# Fitting a nanobody to a strand and its neighbouring helices

How do you bind a surface that is greasy, polar and charged all at once? Our target, a plasmid stabilization protein from the Microgenomates group, sets a strand with hydrogen-bonding backbone beside helices that mix hydrophobic side chains with lysine and glutamate.

Here is the target: MITVNFHKSFLKSYGKRIKNNQKLKLQAIDRVELFKTDRSNSLLKDHPLTGKKQGLRAFSITGDVRIVYHFVSDDFVEFLDIGSHNQVD

And here is our starting nanobody: QLQLVESGGGLVQPGGSLRLSCEASGFVSESDPTAWYRQAPGKQRELVAFIYLFDYTKYADSVKGRFTISRDNAKNTVYLQMNSLRPEDTAIYYCAKGSGLSAGSGKDYWGKGTPVTVSS

Backbone model:
Amino acid sequence: MITVNFHKSFLKSYGKRIKNNQKLKLQAIDRVELFKTDRSNSLLKDHPLTGKKQGLRAFSITGDVRIVYHFVSDDFVEFLDIGSHNQVD
Amino acid sequence: QLQLVESGGGLVQPGGSLRLSCEASGFVSESDPTAWYRQAPGKQRELVAFIYLFDYTKYADSVKGRFTISRDNAKNTVYLQMNSLRPEDTAIYYCAKGSGLSAGSGKDYWGKGTPVTVSS
Repeated sequence: MITVNFHKSFLKSYGKRIKNNQKLKLQAIDRVELFKTDRSNSLLKDHPLTGKKQGLRAFSITGDVRIVYHFVSDDFVEFLDIGSHNQVD
Repeated sequence: QLQLVESGGGLVQPGGSLRLSCEASGFVSESDPTAWYRQAPGKQRELVAFIYLFDYTKYADSVKGRFTISRDNAKNTVYLQMNSLRPEDTAIYYCAKGSGLSAGSGKDYWGKGTPVTVSS
């Protein structure tokens, strides 16, 4: 099971983009729970990022919304950003 | 190891208020839920309030509208504000934290409990 902490940049993006959208908030909770228990699940579309974001990874909350994260250690990650494809890429 | 210490319990009159605190020491995962449970004499332990990712909360029907769970991550502390207390709220209140509270399995940590008595 993966342990998750939140970088301050993630909290800022969450507050700006997600917090006041109740449906999206619930979808984020469900997907983060899936990420913690089964990161290989195909619904997550978990993948490495490239270019300026090389070394980071992302997974999907919805068809458009994703979380950007990185590994701190083998089973410990830090969430860095959340938003639409255009907002986080 | 995570350790949980509850405080703020005591004797209070019906209609009164108490604020319980659950302070965590050691490593605290921000992605694990925290919950308050209570157990009255002769009764099963029951969930009172639950807080999880993104401040998602749930409450037992019997306390909804009267109790509020909240947290202060800077102090590694979760609170239970209990208003409009009734004699049936008399119990030992326990704080629990861990992935087993949301996923149904995993390692959970429990405090020793703090007693609350509501009596005139």

Every structure and binding effect here is computed, a model's judgement of the interface with no measurement behind it. We number sequentially along each chain, without an antibody scheme. Each mutant is built on the best design so far, which we call the template.

## F27->Y and S31->Y

Carrying F27->Y and S31->Y, the nanobody is probably a far weaker binder than the template. In CDR1, F27 rests on target T3 and F76, while S31 hydrogen-bonds to target V4 and K36. The mutant cannot be placed reliably. Tyrosine may crowd the serine's spot, but we cannot separate the mutations.

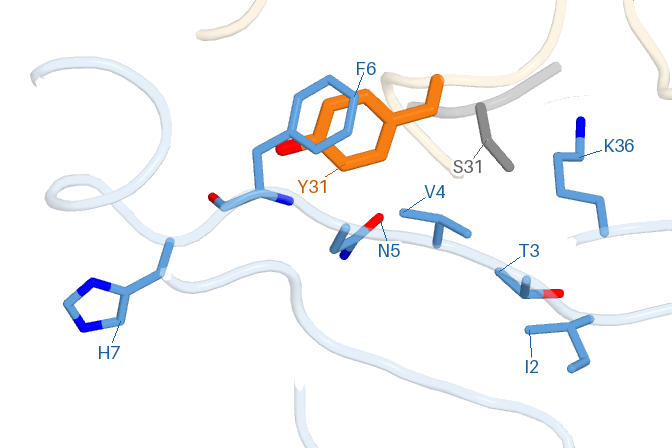
S31->Y, laid onto the earlier pose near target V4 and K36, with the old side chain gray, the new orange and target residues blue. Here and below, any dashes link polar atoms that lie close in one sampled model; some don't hold up in repeat predictions, and the text doesn't count them.

## V28->T and E30->S

The V28->T, E30->S mutant is predicted to underperform the template. Binder V28 only grazes target N5, whereas E30 lies against it and hydrogen-bonds to the backbone of target F6. Serine may be too short for that job, though we have no dependable pose to check.

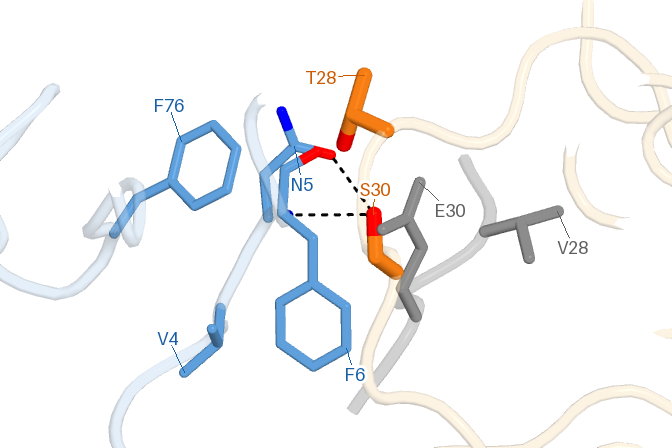
E30->S and V28->T near target N5 and F6.

## E30->D and S102->R

Once E30->D and S102->R are in, the nanobody is expected to bind more tightly, and this becomes our template. Aspartate keeps the glutamate's contacts, leans on target F6 and pairs backbone to backbone with target V4. In CDR3, R102 forms a salt bridge with target E33. Either could explain the gain.

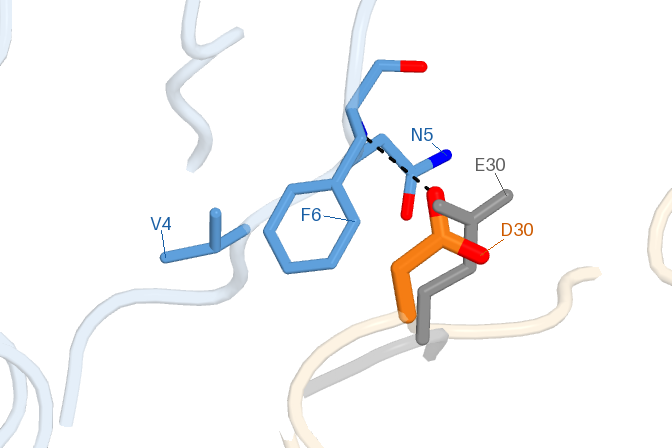
E30->D beside target V4, N5 and F6.

## D30->N and D32->K

With D30->N and D32->K, we get a much weaker predicted hit, with no trustworthy pose. Binder D30 holds the target strand, and D32 pairs with target K36. Removing both negative charges and bringing in a lysine plausibly turns attraction into repulsion.

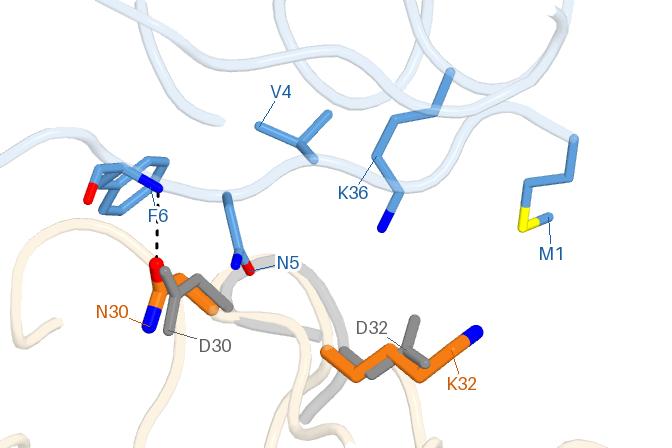
D30->N and D32->K near target N5 and K36.

## S99->P and K107->M

The S99->P, K107->M mutant shows better computed binding, so we keep both. Oddly, neither new residue holds a target contact, and position 99 loses its touch on target M1. But binder L101 now reaches M1, G100 bonds to target K36, and S29 to target V4. Perhaps the mutations reshape CDR3, as a rigid proline can.

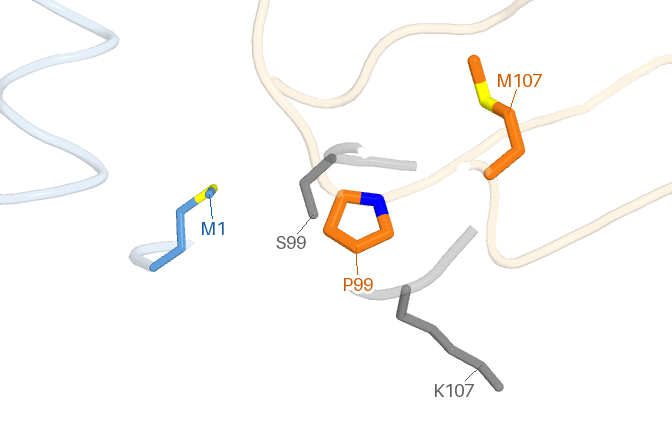
S99->P and K107->M with target M1.

## R102->S and M107->K

Next to the template, the R102->S, M107->K mutant is modelled to bind worse. In the template, R102 contacts target I29 and E33 and forms a salt bridge with the target's own D30. Serine merely brushes E33, and the contacts just gained by binder S29, G100 and L101 vanish. Position 107 has no lasting contact either way.

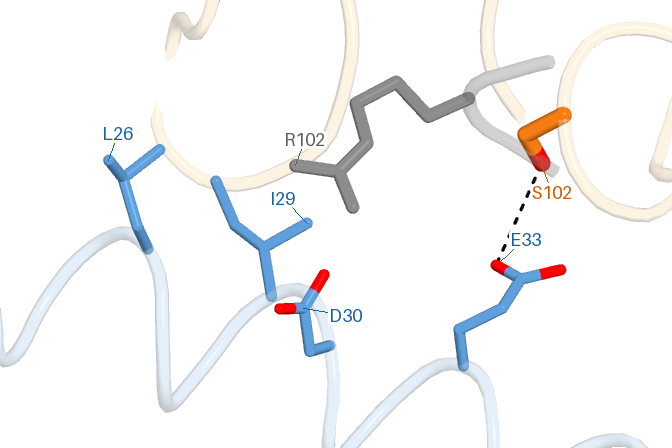
R102->S near target I29, D30 and E33.

## D30->N, S31->R and R102->Y

Carrying D30->N, S31->R and R102->Y, the nanobody probably binds far more weakly. We are changing two residues that grip target V4 and also removing the arginine's salt bridge. No convincing pose emerges, and we cannot apportion the loss.

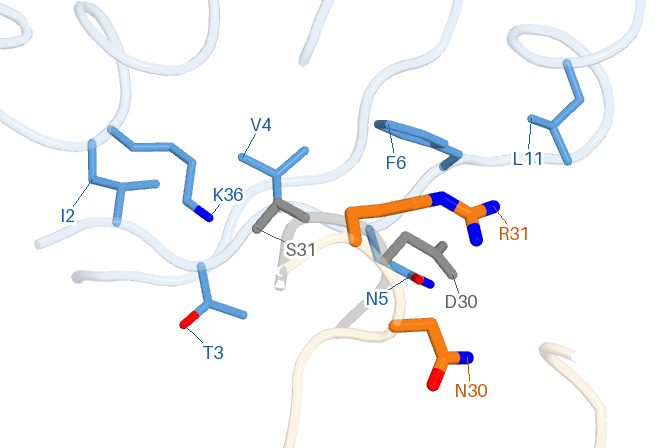
S31->R and D30->N near target V4, F6 and K36.

## S29->N and L53->W

In predicted binding, the S29->N, L53->W mutant falls short of the template. N29 keeps the bond to target V4. In CDR2, L53 sits on target F6 and V32, and tryptophan spreads further, to Y14, A28 and I29. But the pose shifts, and binder D30 and S31 lose hydrogen bonds to the strand. The added packing apparently fails to repay that.

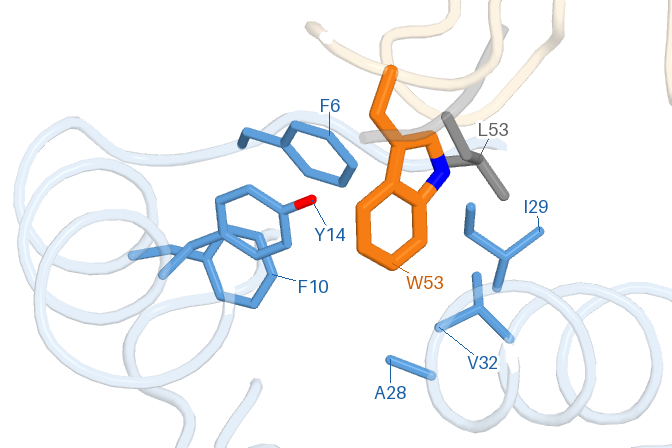
L53->W among target F6, Y14, I29 and V32.

## R102->S

With R102->S alone, the nanobody is expected to bind much more loosely. The salt bridge to target D30 goes, as do contacts from binder G100 and L101, suggesting that arginine braces this loop. The contacts don't explain why the loss is milder alongside M107->K.

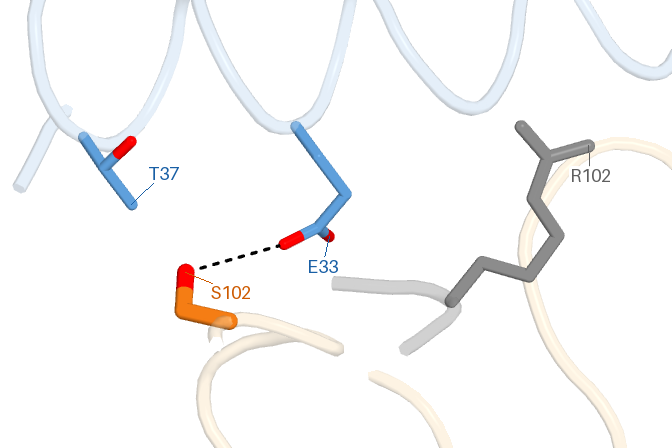
R102->S near target E33 and T37, with the old binder laid onto the new pose.

## G100->L

G100->L gives a far weaker predicted hit than the template. Glycine's backbone bond to target K36 gives way to leucine packing on target M1, E33 and T37. Meanwhile binder S31 loses its bonds to target V4, and F54 leaves target V32. In this template, making room for leucine seems to disturb the rest of the interface.

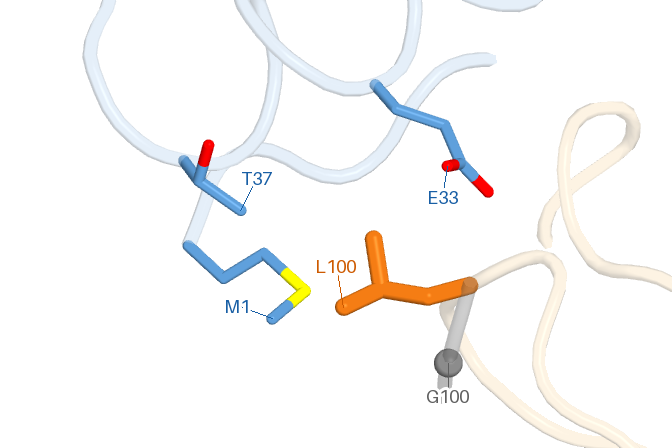
G100->L beside target M1, E33 and T37.

## V28->Y and G100->S

The V28->Y, G100->S mutant shows much poorer computed binding. Position 28 still only skims target N5. S100 touches target M1 and bonds to E33, but again binder S31 loses a bond to target V4 and F54 leaves target V32. Those losses may outweigh the local gains.

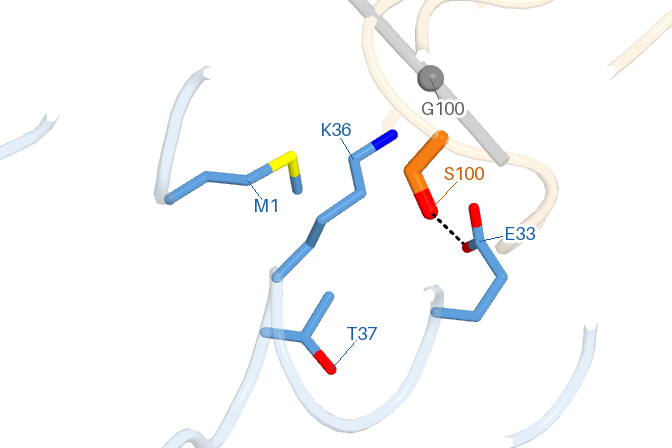
G100->S near target M1, E33 and K36.

## P33->L

Next to the template, the P33->L mutant is predicted to bind better, and we carry it forward. Neither residue makes a lasting target contact, so the effect looks indirect, perhaps through a freer CDR1 backbone. Target K36 changes partners, gaining hydrogen bonds with binder Y52 and P99 while losing one with S31 and its salt bridge with D32.

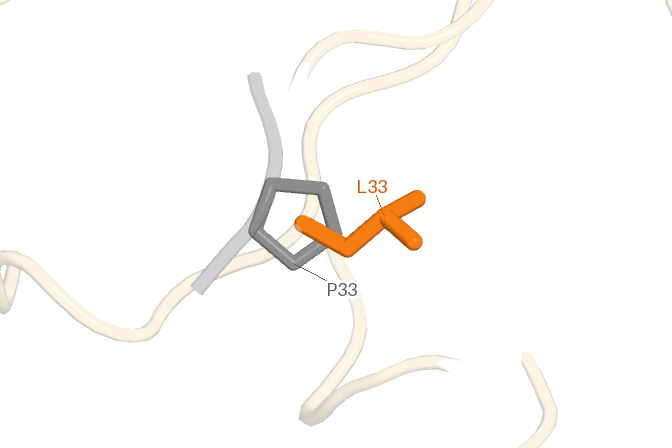
P33->L, with no target residue close enough to draw.

## V28->I, T34->M and G100->L

Carrying V28->I, T34->M and G100->L, the nanobody is probably a stronger binder, and becomes the template. I28 and M34 make no steady contact. Where glycine hardly reaches the target, L100 covers target M1, E33 and T37, and this time binder S31 keeps its bonds to target V4. So the same leucine fares differently in new company; L33, I28 or M34 may help accommodate it.

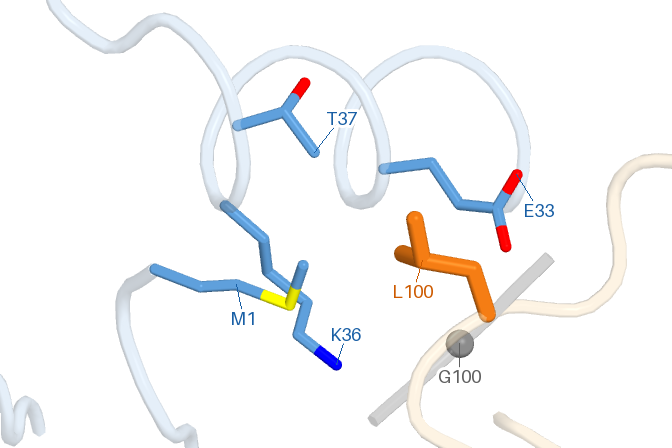
G100->L with target M1, E33, K36 and T37.

## S31->W, F54->V and P99->R

The S31->W, F54->V, P99->R mutant is predicted to trail the template badly, and finds no reliable pose. Binder F54 nestles among target F6, F10, Y14, K25, A28, I29 and V32, a space valine is unlikely to fill. Tryptophan could also crowd the strand, and arginine could repel target K36.

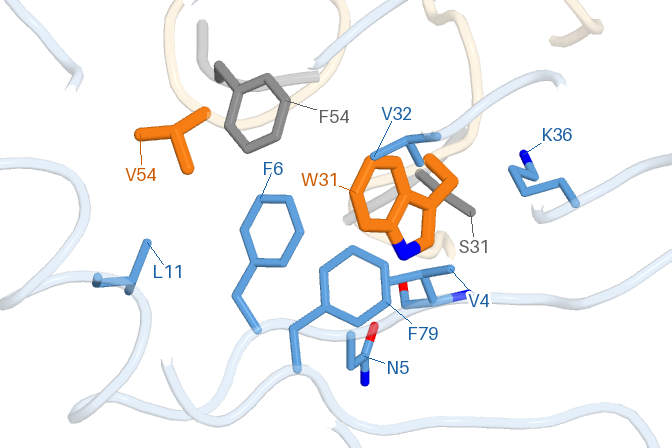
S31->W and F54->V, laid onto the earlier pose near target V4, F6 and V32.

## D30->F, L53->Y and Y56->D

Once D30->F, L53->Y and Y56->D are made, the modelled binding is much looser, and the pose is different. F30 trades strand hydrogen bonds for packing mostly along a target helix. Y53 moves to target K25, and position 56 leaves target L26 and I29 for Y14 and a salt bridge with K19. These new contacts seem a poor substitute for the old arrangement.

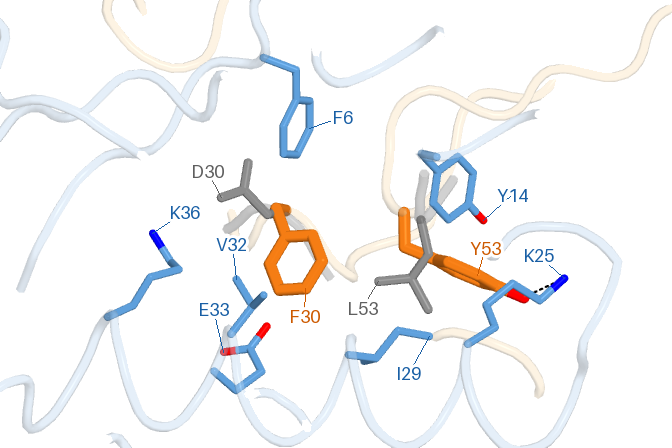
D30->F and L53->Y near target F6, K25 and I29, with the old binder laid onto the new pose.

## L100->Q, R102->G and S105->R

With L100->Q, R102->G and S105->R, we have a weaker predicted hit. Glutamine keeps target M1 but gives up E33 and T37. Binder R102 by now scarcely meets the target, and neither G102 nor R105 engages it. Lost packing or a floppier loop could be responsible.

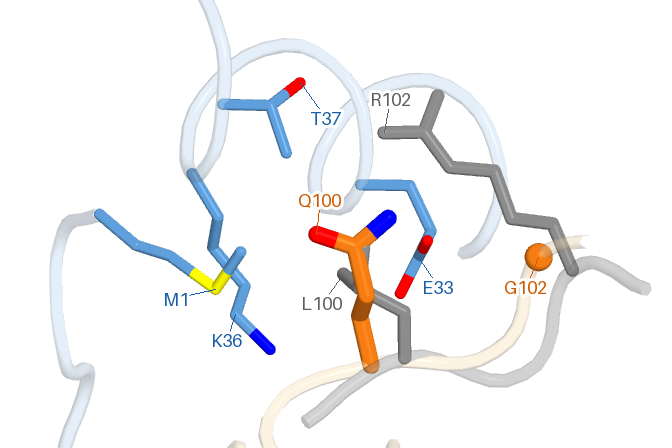
L100->Q and R102->G near target M1, E33 and T37.

## F27->W and S31->K

The F27->W, S31->K mutant shows far poorer predicted binding. W27 loses contact with target N5 and F76. K31 lies on target V4 and F6 without any of serine's hydrogen bonds, and binder D30 loses its bonds to target V4 and N5. Larger side chains appear to pry CDR1 off the strand.

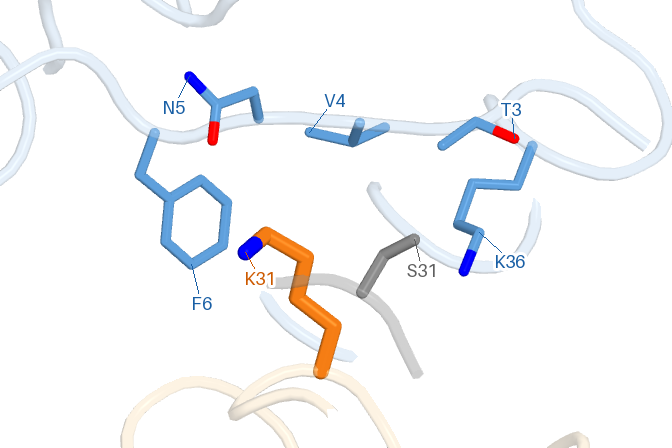
S31->K beside target V4, F6 and K36.

## P99->S and L100->W

Next to the template, the P99->S, L100->W mutant is computed to bind much worse. S99 retains the backbone bond to target K36 but leaves M1, W100 misses target T37, and binder S31 drops a bond to K36. These modest changes don't fully explain so large a fall.

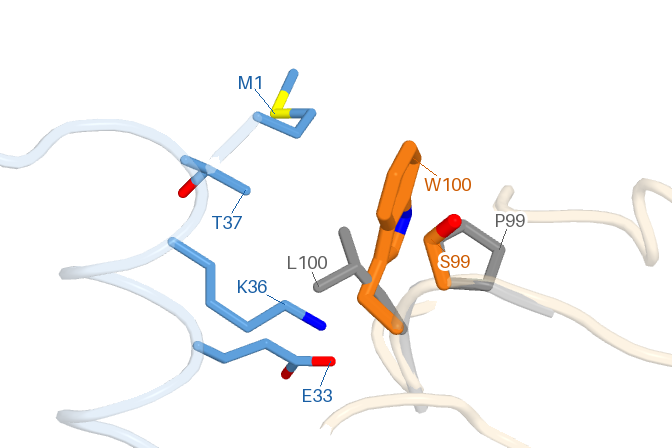
L100->W and P99->S near target M1, K36 and T37.

## S31->Y, Y56->W and P99->Y

Carrying S31->Y, Y56->W and P99->Y, the nanobody is probably a far weaker binder. All three loops gain bulk where they meet the target, at its V4, its L26 and I29, and its M1. Crowding is plausible, but the pose is too uncertain to tell.

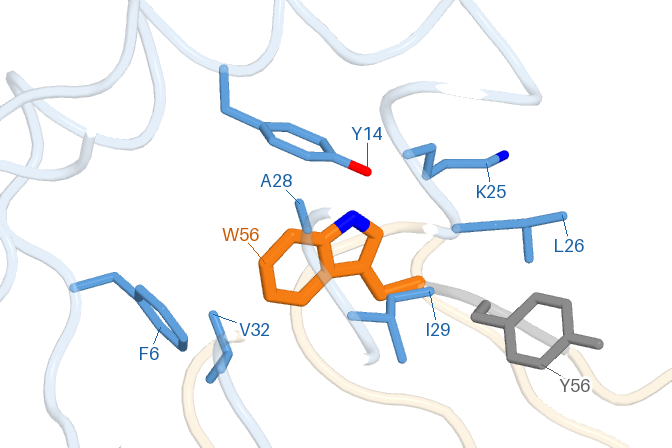
Y56->W near target K25, L26 and I29.

## What the predictions favor

Our best design combines V28->I, E30->D, P33->L, T34->M, S99->P, G100->L, S102->R and K107->M. Its interface is confidently modelled, and it is predicted to bind far better than the start.

Here is its sequence: QLQLVESGGGLVQPGGSLRLSCEASGFISDSDLMAWYRQAPGKQRELVAFIYLFDYTKYADSVKGRFTISRDNAKNTVYLQMNSLRPEDTAIYYCAKGPLLRAGSGMDYWGKGTPVTVSS

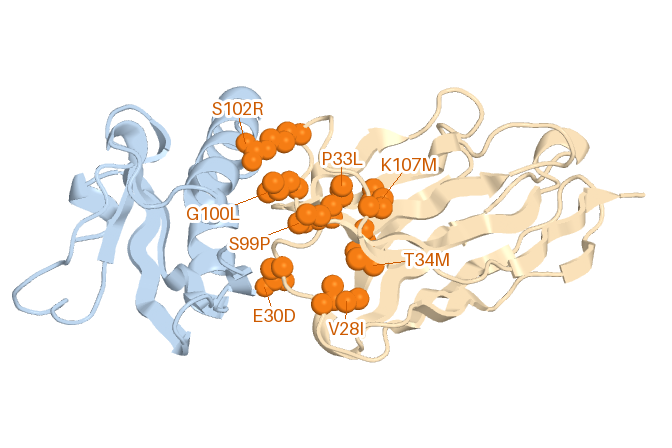
The final complex, with the target pale blue, the binder pale orange and side chains that differ from the start as orange spheres.

So what does this target want? Along its strand, the predictions favor short hydrogen-bonding residues, binder D30 and S31, flanked by F27. Against its helices, they favor the CDR2 we start with: hydrophobic L53, aromatic F54 and Y56, and Y52 bonding to target E33. None of these is mutated alone, so their individual roles are inferred.

In CDR3, the favored set is proline at 99, leucine at 100 and arginine at 102, although that leucine succeeds only alongside the CDR1 mutations at 28, 33 and 34. Leucine at binder position 33 helps without any steady contact.

The predictions argue against bulk at binder position 31, positive charge at 31 or 32, and shrinking F54 or R102. Above all, they disfavor gaining new contacts at the expense of the hydrogen bonds that binder D30 and S31 make with the target's strand.